# A nanobody against a double zinc ribbon protein

The target is a double zinc ribbon domain-containing protein from Gammaproteobacteria. Its binding site is built mostly from helices and loops, with basic, acidic and hydrophobic side chains lying close together.

Target sequence: MSMRGIGLLRKGLDVIYPPVCVLCGAPGSAGRALCAACAGGLPQVEHACACCGRPLAPIAGTVCGRCLRRPPPYDAVFAPLRYAEPVDRLIAEFKFRGRLAHATLCAALLIDAAERAGRRPPALLLPVPLHRARLRERGYNQALEMARPLARHWGVRVDAFALRRVRATRAQMQLPARQRLRNLRGAFAVSSRARLPAAVAIVDDVMTTGATAAELARVLRRAGVKRVEIWALARAGEAR

Starting nanobody (VHH): EVQLVESGGGLVQAGGSLRLSCVASGINSLEFEGAWYRQPPGNERDWVATIHGRYPIYADSVKGRFTVSRDNAKNTLYLQMNSLEPEDTATYYCWDEFIDIWGQGTLVTVSS

Structure prediction before any mutation:
């Protein structure tokens, strides 16, 4: 059976057996596993730091205080949803229900937001690499599965292997905890076989403190990349 | 120093309950995606439960019996284990993916 034949069968099954909303159990809308009411209720980032994408109060200007003091190594962030109820449930369901339906849903939400904002990614998408223990647990990398529909939508490429998570060495485990947490130094590398254009997008499901994005951006810039964008479905605020 | 310290293990009769704790120090609470694993005697380490944000996720073998939770103010991950069976006998480990560290483990023995 060709992959094209599998795709046609799946479309026919969606018409006959519409997907169920992952959040409330009602019938999904527009062939998605999310009903219109739940889609309309997703918390948005209304005002965001122009550098790191962190939610800002409407009167706080365009750049957060942290980025004014220390600009991040990446050039832009697109992360349209707040990481809060029920977006955190949606992302958790993506990780544990079924890759195809949920990957398509999460990518569709990001695509819809990007089209409304007049945004498109650079021509190469690089998913955040998943730790080996998580890969054994889940069997797939959720960032990669989200990146594929994004790439298909804009006609751009995905490189699943350019960014690698490296094992911590004994020397790295001896670094001060603050330095390891803040910078994730030594946790990532660019594959020696990677061919990287001047502009790339790092893809993830959630951007929390931005520490992972910053270290990946530093590694990519050392490899010669000129522009690094971060694309994520959701953005967390600061820890309290 | 970054540490994960498990506690609460012990010997319990089948059908009993235990509550495990994992205290994380030196880790930002937004970056601590807490997970429980267990290693039965003579076997490989198996995933038990994860809390993603505030959303708990379980291995099929423990659904309905175990509850994972987190107290962000104390940076502590909990595993409430109910209706314990001899097959639950294992050393239980807390793991943090962000820094890639494991706790020392706490032994749970369930007698029939």
């Amino acid at each position: 059976m060709s992959m094209r034949g599998i795709g046609l069968l799946r479309k026919g099954l969606d018409v006959i057996y519409p997907p169920v909303c992952v959040l409330c159990g009602a019938p999904g809308s527009a062939g998605r596993a999310l009903c219109a009411a739940c889609a309309g209720g997703l918390p948005q980032v209304e005002h965001a730091c122009a550098c790191c994408g962190r939610p800002l109060a409407p009167i706080a200007g365009t750049v957060c205080g942290r980025c004014l003091r220390r600009p991040p190594p990446y050039d832009a962030v697109f992360a349209p949803l707040r990481y809060a109820e029920p977006v955190d449930r949606l992302i958790a369901e993506f990780k544990f229900r079924g890759r195809l339906a949920h990957a398509t849903l999460c990518a569709a939400l990001l695509i819809d937001a990007a089209e409304r904002a007049g945004r498109r990614p650079p021509a190469l998408l690089l998913p955040v690499p998943l730790h080996r223990a998580r890969l054994r647990e889940r069997g797939y990398n959720q960032a990669l599965e989200m990146a594929r529909p994004l790439a298909r939508h804009w006609g751009v490429r995905v490189d699943a292997f350019a960014l690698r998570r490296v094992r911590a060495t004994r020397a790295q485990m001896q670094l001060p905890a603050r330095q390891r947490l803040r910078n994730l130094r030594g946790a990532f590398a660019v594959s020696s076989r990677a061919r990287l254009p001047a502009a790339v997008a790092i893809v993830d499901d959630v951007m929390t403190t931005g520490a992972t994005a910053a270290e990946l951006a530093r590694v990519l810039r050392r490899a010669g990349v000129k522009r690094v964008e971060i694309w994520a479905l959701a953005r967390a605020g600061e820890a309290r | 120093e970054v540490q994960l310290v498990e506690s609460g293990g012990g010997l319990v009769q089948a059908g009993g309950s235990l509550r495990l704790s994992c205290v994380a120090s030196g880790i930002n609470s937004l970056e601590f995606e807490g997970a429980w694993y267990r290693q039965p005697p003579g076997n490989e380490r198996d995933w038990v439960a994860t809390i993603h944000g505030r959303y708990p996720i379980y291995a099929d073998s423990v659904k309905g019996r175990f509850t994972v939770s987190r107290d962000n103010a104390k940076n502590t991950l909990y595993l409430q284990m109910n209706s314990l069976e001899p097959e639950d006998t294992a050393t239980y480990y807390c793991w943090d993916e962000f820094i890639d560290i494991w706790g020392q483990g706490t032994l749970v023995t369930v007698s029939s």

All structures and outcomes here are computed, so a change in binding is a prediction rather than a measurement. Residues are numbered sequentially along each chain, not by an antibody scheme.

In the starting model, the binder's CDR2 loop lies against the target stretch from Y83 to F96. CDR1 reaches target T208, T209, K95 and R134, while CDR3 covers target H131, R134 and R165. Each trial modifies the current lead, the best design so far, and is compared with it.

## CDR2 along the target helix from D88 to F96

Trial 1 makes the substitution Y55L in CDR2, and the modelled interface deteriorates. Binder Y55 rests against target R89 and A92, whereas the leucine variant cannot be placed reliably on the target. A broad aromatic ring may cover this helix surface better than a shorter, branched side chain. The starting design remains the current lead.

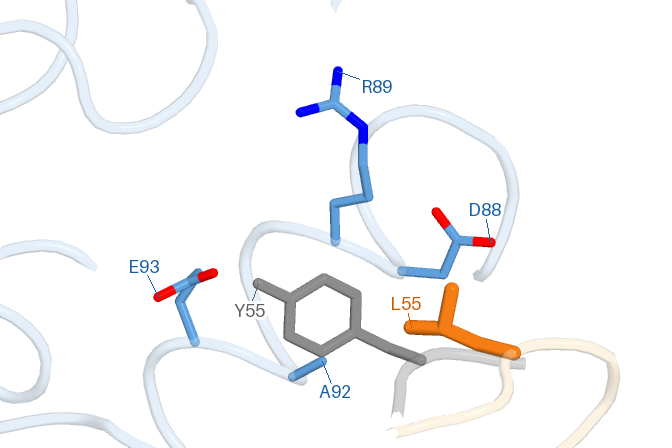
Y55L near target D88, R89, A92 and E93, with the old side chain in gray, the new one in orange and target residues in blue. Each close-up shows one of several predicted models, with close polar atoms joined by dashes; the text goes by what most predictions agree on, which may be fewer bonds.

In trial 2, I57K, also in CDR2, is predicted to stabilize the complex. The isoleucine lies against target F96. Lysine keeps that contact and adds a hydrogen bond to the F96 backbone, plausibly because its hydrocarbon stem can line the ring while its amine reaches a carbonyl.

The binder also shifts. Its F32 settles against target Y83, T208 and A236, its L30 leaves target A239, and its E31 loses hydrogen bonds to target T208 and the T209 backbone. The gain may therefore arise partly away from the substitution. I57K is carried forward.

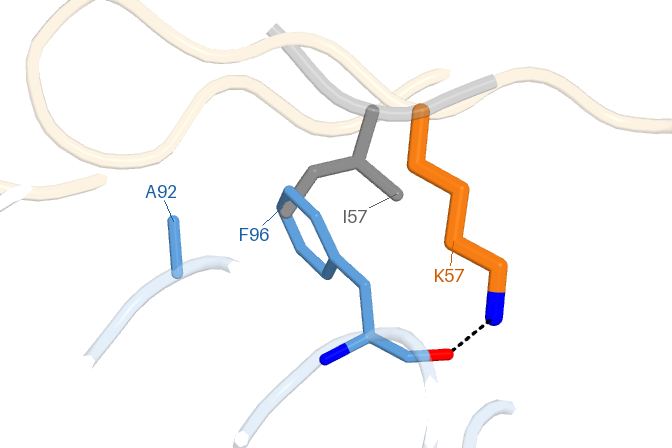
I57K beside target A92 and F96.

Trial 3 repeats Y55L on this new background, where it is expected to reduce affinity sharply. Binder Y55 now hydrogen-bonds to target E85 and lies across D88, R89 and A92. With leucine, no dependable binding arrangement emerges. The tyrosine does more in the shifted pose, which may explain the greater cost of removing it, and it stays.

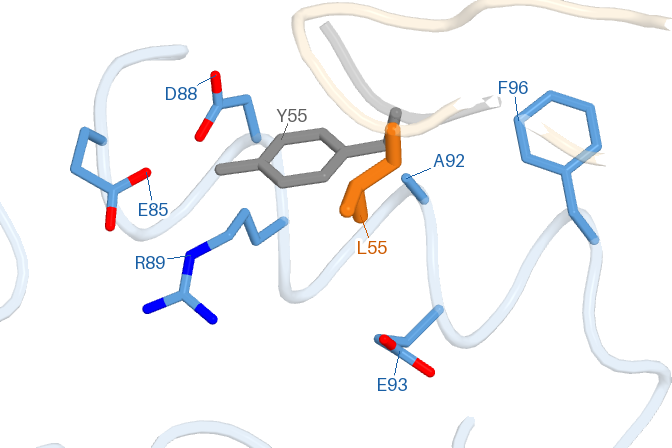
Y55L with target E85, D88, R89 and A92.

Trial 4, H52N in CDR2, is strongly disfavored by the calculation. Binder H52 hydrogen-bonds to target Y83 and nestles among Y83, I91, A92, K95 and F96. The variant's position on the target is uncertain. Asparagine can also form hydrogen bonds, but it is smaller and probably a poor substitute for the ring in these largely nonpolar surroundings. The current lead is unchanged.

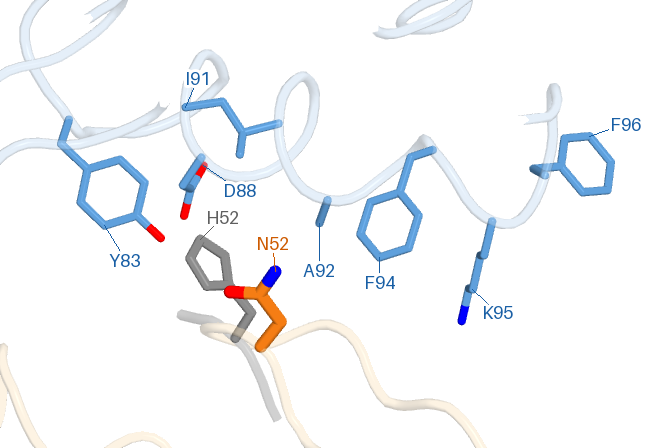
H52N among target Y83, I91, A92, K95 and F96.

## CDR1 near the target's C terminus

Trial 5 introduces N28Y in CDR1, and the modelled interface deteriorates greatly. Binder N28 only grazes target R240, yet the tyrosine variant has no reliable docked position. So faint a contact does not explain the result. The larger ring might disturb the loop's shape, but that is conjecture. N28 is retained.

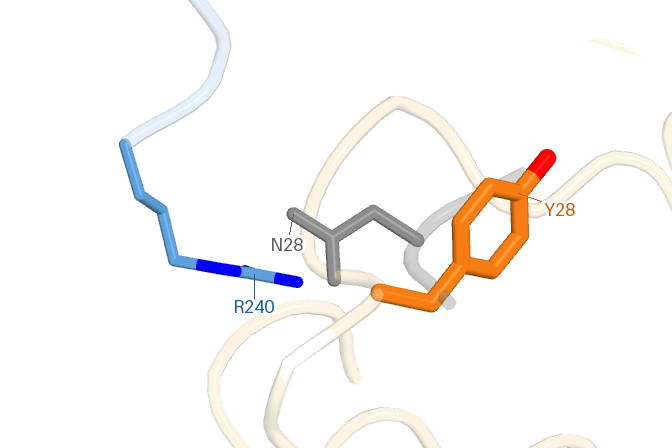
N28Y near target R240, with the variant laid onto the earlier design's pose.

## CDR2 around target Y83, D88 and A92

Trial 6 combines H52A and R54D, a pair expected to hurt binding. Alanine removes the ring that sits between target Y83 and F96. Aspartate reverses the charge of binder R54, which forms salt bridges with target E85 and D88. The variant cannot be positioned with confidence. Lost packing and charge repulsion are both reasonable explanations, but this trial cannot separate them, and neither substitution is kept.

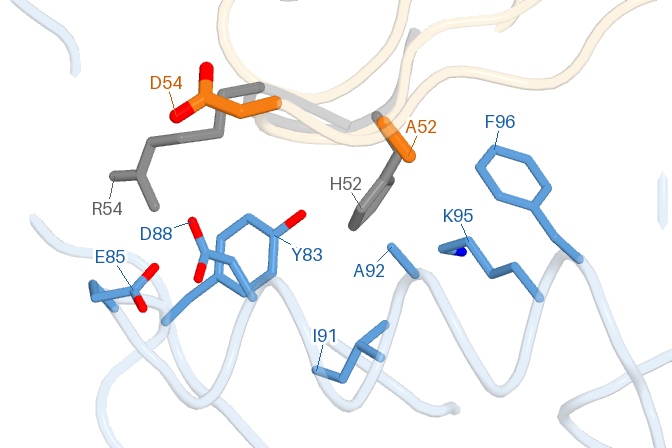
H52A and R54D with target Y83, E85, D88, A92 and K95.

With H52I in trial 7, the modelled interface improves. Isoleucine gives up the histidine's hydrogen bond to target Y83 and its packing with Y83 and I91, but stays against A92, K95 and F96. Elsewhere, binder V2 gains contact with target R178, and binder R54 with target E85.

The hydrogen bond is evidently dispensable. A likely reading is that this spot suits nonpolar bulk, since it is lined by a methyl group, a lysine stem and a phenyl ring. H52I joins I57K in the current lead.

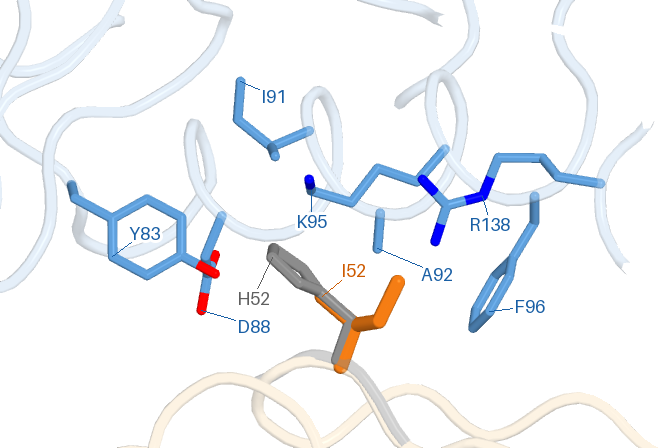
H52I among target Y83, I91, A92, K95 and F96.

Trial 8 makes the neighboring substitution G53S, which is expected to enhance affinity. Glycine has only a glancing contact with target Y83, while serine sits against target D88 and hydrogen-bonds to it. A small hydroxyl is a natural partner for a carboxylate, and here it seems to add an interaction without displacing others. G53S is carried forward.

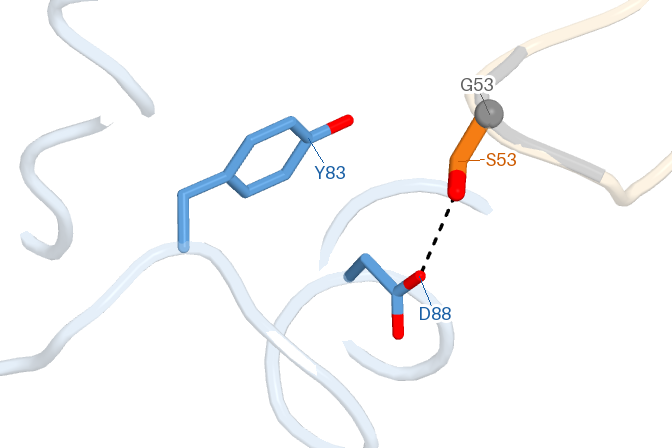
G53S beside target Y83 and D88.

## Nonpolar contacts across the CDRs

Trial 9 pairs F32L in CDR1 with F98Y in CDR3, and together they are predicted to destabilize the complex. Binder F32 lies against target Y83, T208 and A236, where leucine finds no lasting contact. Binder F98 rests on target L184 and A211, whereas tyrosine merely brushes R165, L184 and T212. Binder V2 also trades target A177 and R178 for L181, and binder T50 loses its hydrogen bond to target R134.

Leucine may be too short for one site, and a hydroxyl unwelcome at the other, but the loss cannot be assigned to either alone. Both are discarded.

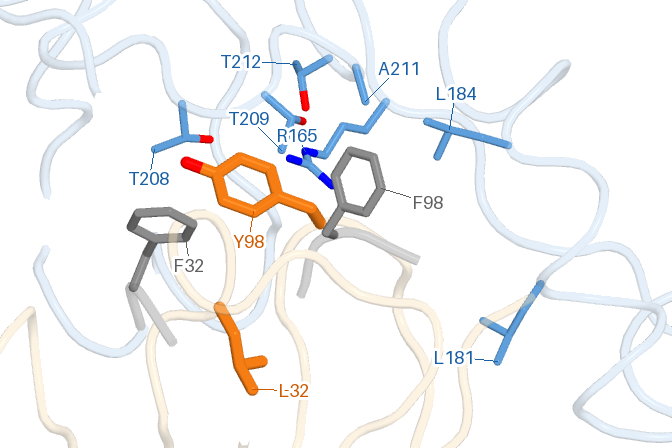
F98Y and F32L with target R165, L184, T208, A211 and T212.

In trial 10, E31L in CDR1 leaves predicted binding essentially unchanged. The glutamate scarcely reaches target A239, and leucine makes fuller contact with it. Binder position 31 lost its hydrogen bonds when the pose shifted, so its charge now appears to matter little. The substitution is not adopted from this trial.

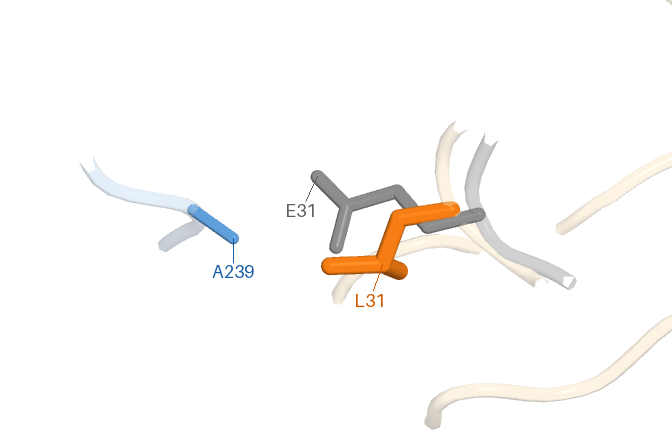
E31L next to target A239.

Trial 11, I52L in CDR2, is disfavored by the calculation. Leucine still meets target K95 and F96 but loses A92. Binder T50 also loses contact with target F96, although binder F98 gains one with target L181. Leucine and isoleucine are isomers, so the difference suggests that shape matters as well as hydrophobicity: branching close to the backbone may fill this space better. I52 stays.

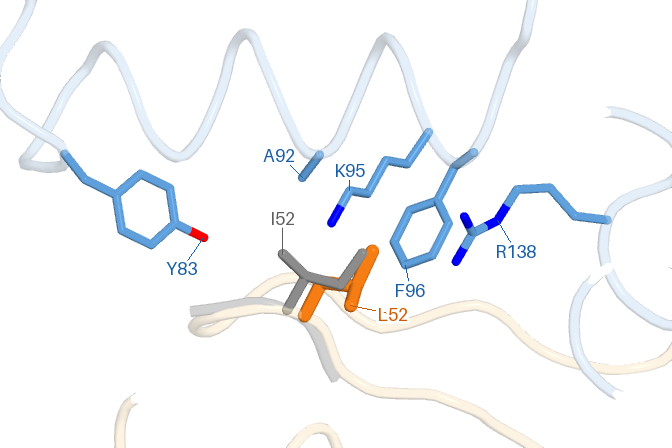
I52L with target A92, K95 and F96.

Trial 12 combines E31L with F98I, and the pair is expected to help binding. Binder position 31 goes from a faint touch on target A239 to no persistent contact. At binder position 98, the ring's packing against target L184 and A211 gives way to a backbone hydrogen bond with target R165.

Because E31L alone was neutral on the same lead, F98I is the likelier source of the gain, though the two may cooperate. Isoleucine might let the CDR3 backbone settle more comfortably. The contacts explain this only partly, since F98 made the same backbone bond in the starting design. Both substitutions enter the current lead.

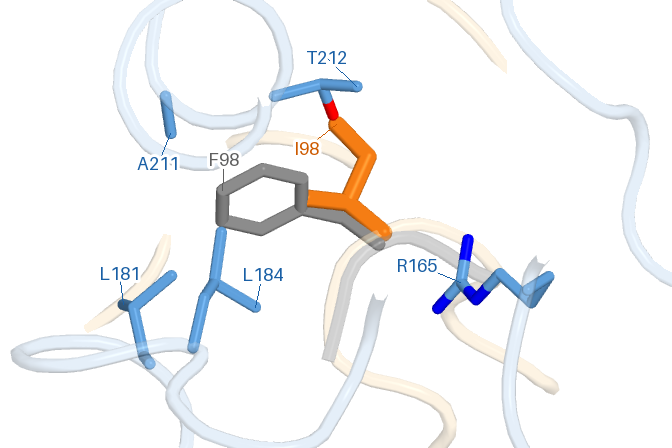
F98I near target R165, L181, L184 and A211.

## The target's basic patch of K95, R134 and R138

Trial 13 makes E33L in CDR1 and T50I in CDR2, and the modelled interface deteriorates severely. Binder E33 forms salt bridges with target K95, R134 and R138, while binder T50 touches target F96 and hydrogen-bonds to R134. No trustworthy pose is found for the variant. Both new side chains are pure hydrocarbon and would presumably leave these positive charges short of partners, though their separate costs are unknown. Neither is kept.

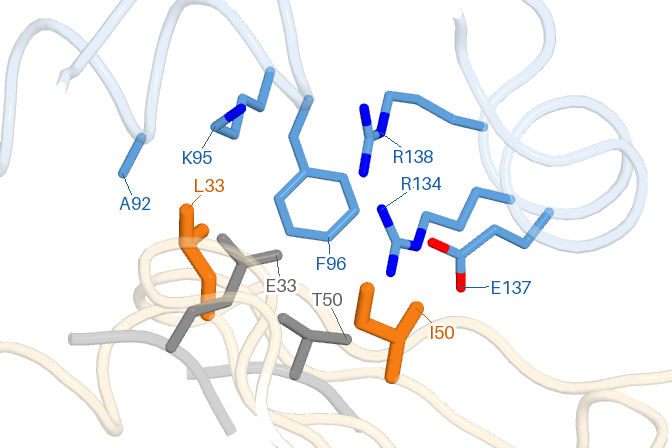
E33L and T50I with target K95, F96, R134 and R138.

In trial 14, E33H alone is predicted to destabilize the complex greatly. Histidine hydrogen-bonds to target Y83 and leans on K95, but the glutamate's salt bridges to K95, R134 and R138 are gone. This isolates binder position 33 and suggests that a mostly neutral polar ring cannot replace a negative charge among clustered cations. E33 remains.

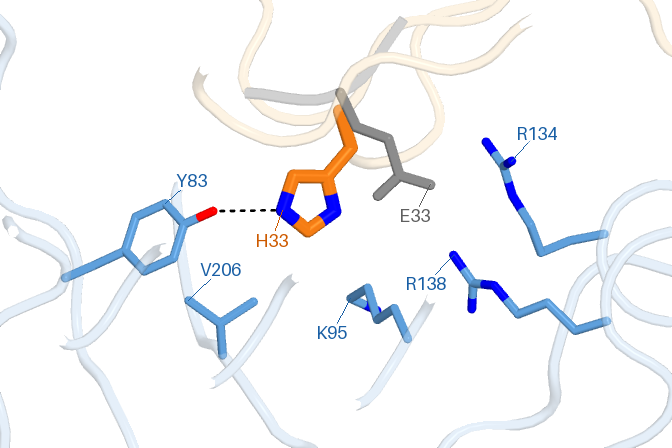
E33H among target Y83, K95, R134 and R138.

## The aromatic residues of CDR1 and CDR2

Trial 15 brings together F32V in CDR1 and P56L in CDR2, which are expected to reduce affinity substantially. Binder F32 spans target Y83, T208 and A236, while binder P56 only skims target F96. The variant's placement is too uncertain to give new contacts. Valine probably lacks the ring's reach, and losing proline could loosen CDR2, so either or both may be responsible. The current lead stands.

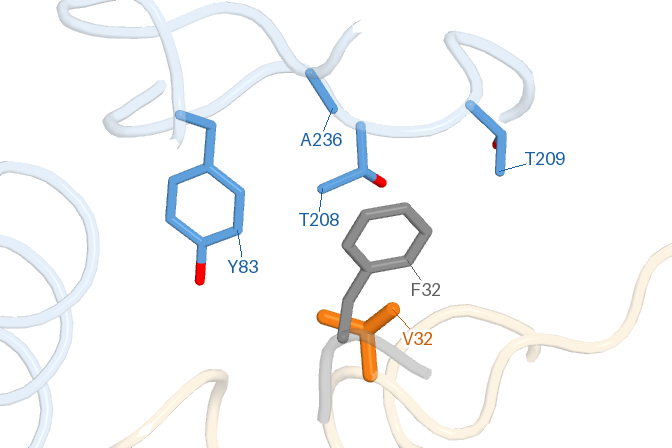
F32V near target Y83, T208, T209 and A236, with the variant laid onto the earlier design's pose.

Trial 16, Y55S in CDR2, is heavily disfavored by the calculation. The tyrosine covers target D88, R89 and A92, and the serine variant settles into no convincing pose. Serine offers a hydroxyl without bulk, just as leucine offered bulk without a ring or hydroxyl. Taken together, the results suggest that this helix face needs tyrosine's length and flat surface. Y55 is retained.

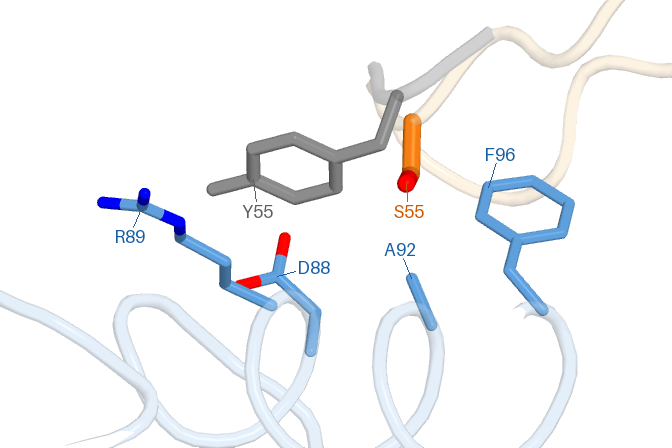
Y55S near target D88, R89 and A92, with the variant laid onto the earlier design's pose.

## The whole interface

The best design is the one from trial 12, carrying E31L, H52I, G53S, I57K and F98I. It is strongly favored over the starting nanobody by the calculation, and its interface is predicted with confidence.

Final sequence: EVQLVESGGGLVQAGGSLRLSCVASGINSLLFEGAWYRQPPGNERDWVATIISRYPKYADSVKGRFTVSRDNAKNTLYLQMNSLEPEDTATYYCWDEIIDIWGQGTLVTVSS

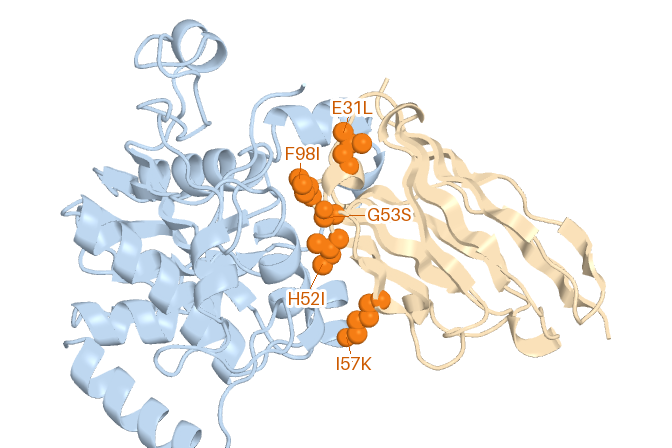
The final complex, with the target in pale blue, the binder in pale orange and side chains that differ from the start as orange spheres.

Along the target helix from D88 to F96, the predictions favor a closely fitted CDR2. That means isoleucine at binder position 52 against target A92, K95 and F96, and a small hydrogen-bond donor at 53 for target D88. It also means tyrosine at binder position 55 across the helix face, and lysine at 57 reaching the backbone of target F96.

In CDR1, they favor glutamate at 33, facing the target's basic patch. Phenylalanine at binder position 32 looks worth keeping, although it was only replaced alongside other substitutions, while 31 accepts either glutamate or leucine. In CDR3, isoleucine appears preferred at 98, with its backbone bonded to target R165. Binder W95, E97 and D100 engage the region of target H131 and R134, and framework W47 meets target E137, but these positions were not varied.

The predictions argue against removing the charge at binder position 33, replacing Y55 with a smaller nonaromatic residue, putting asparagine or leucine at 52, or placing tyrosine at 28. Overall, they favor a binder that answers the target's clustered positive charges with an acid and fits its nonpolar surfaces with side chains of matching shape.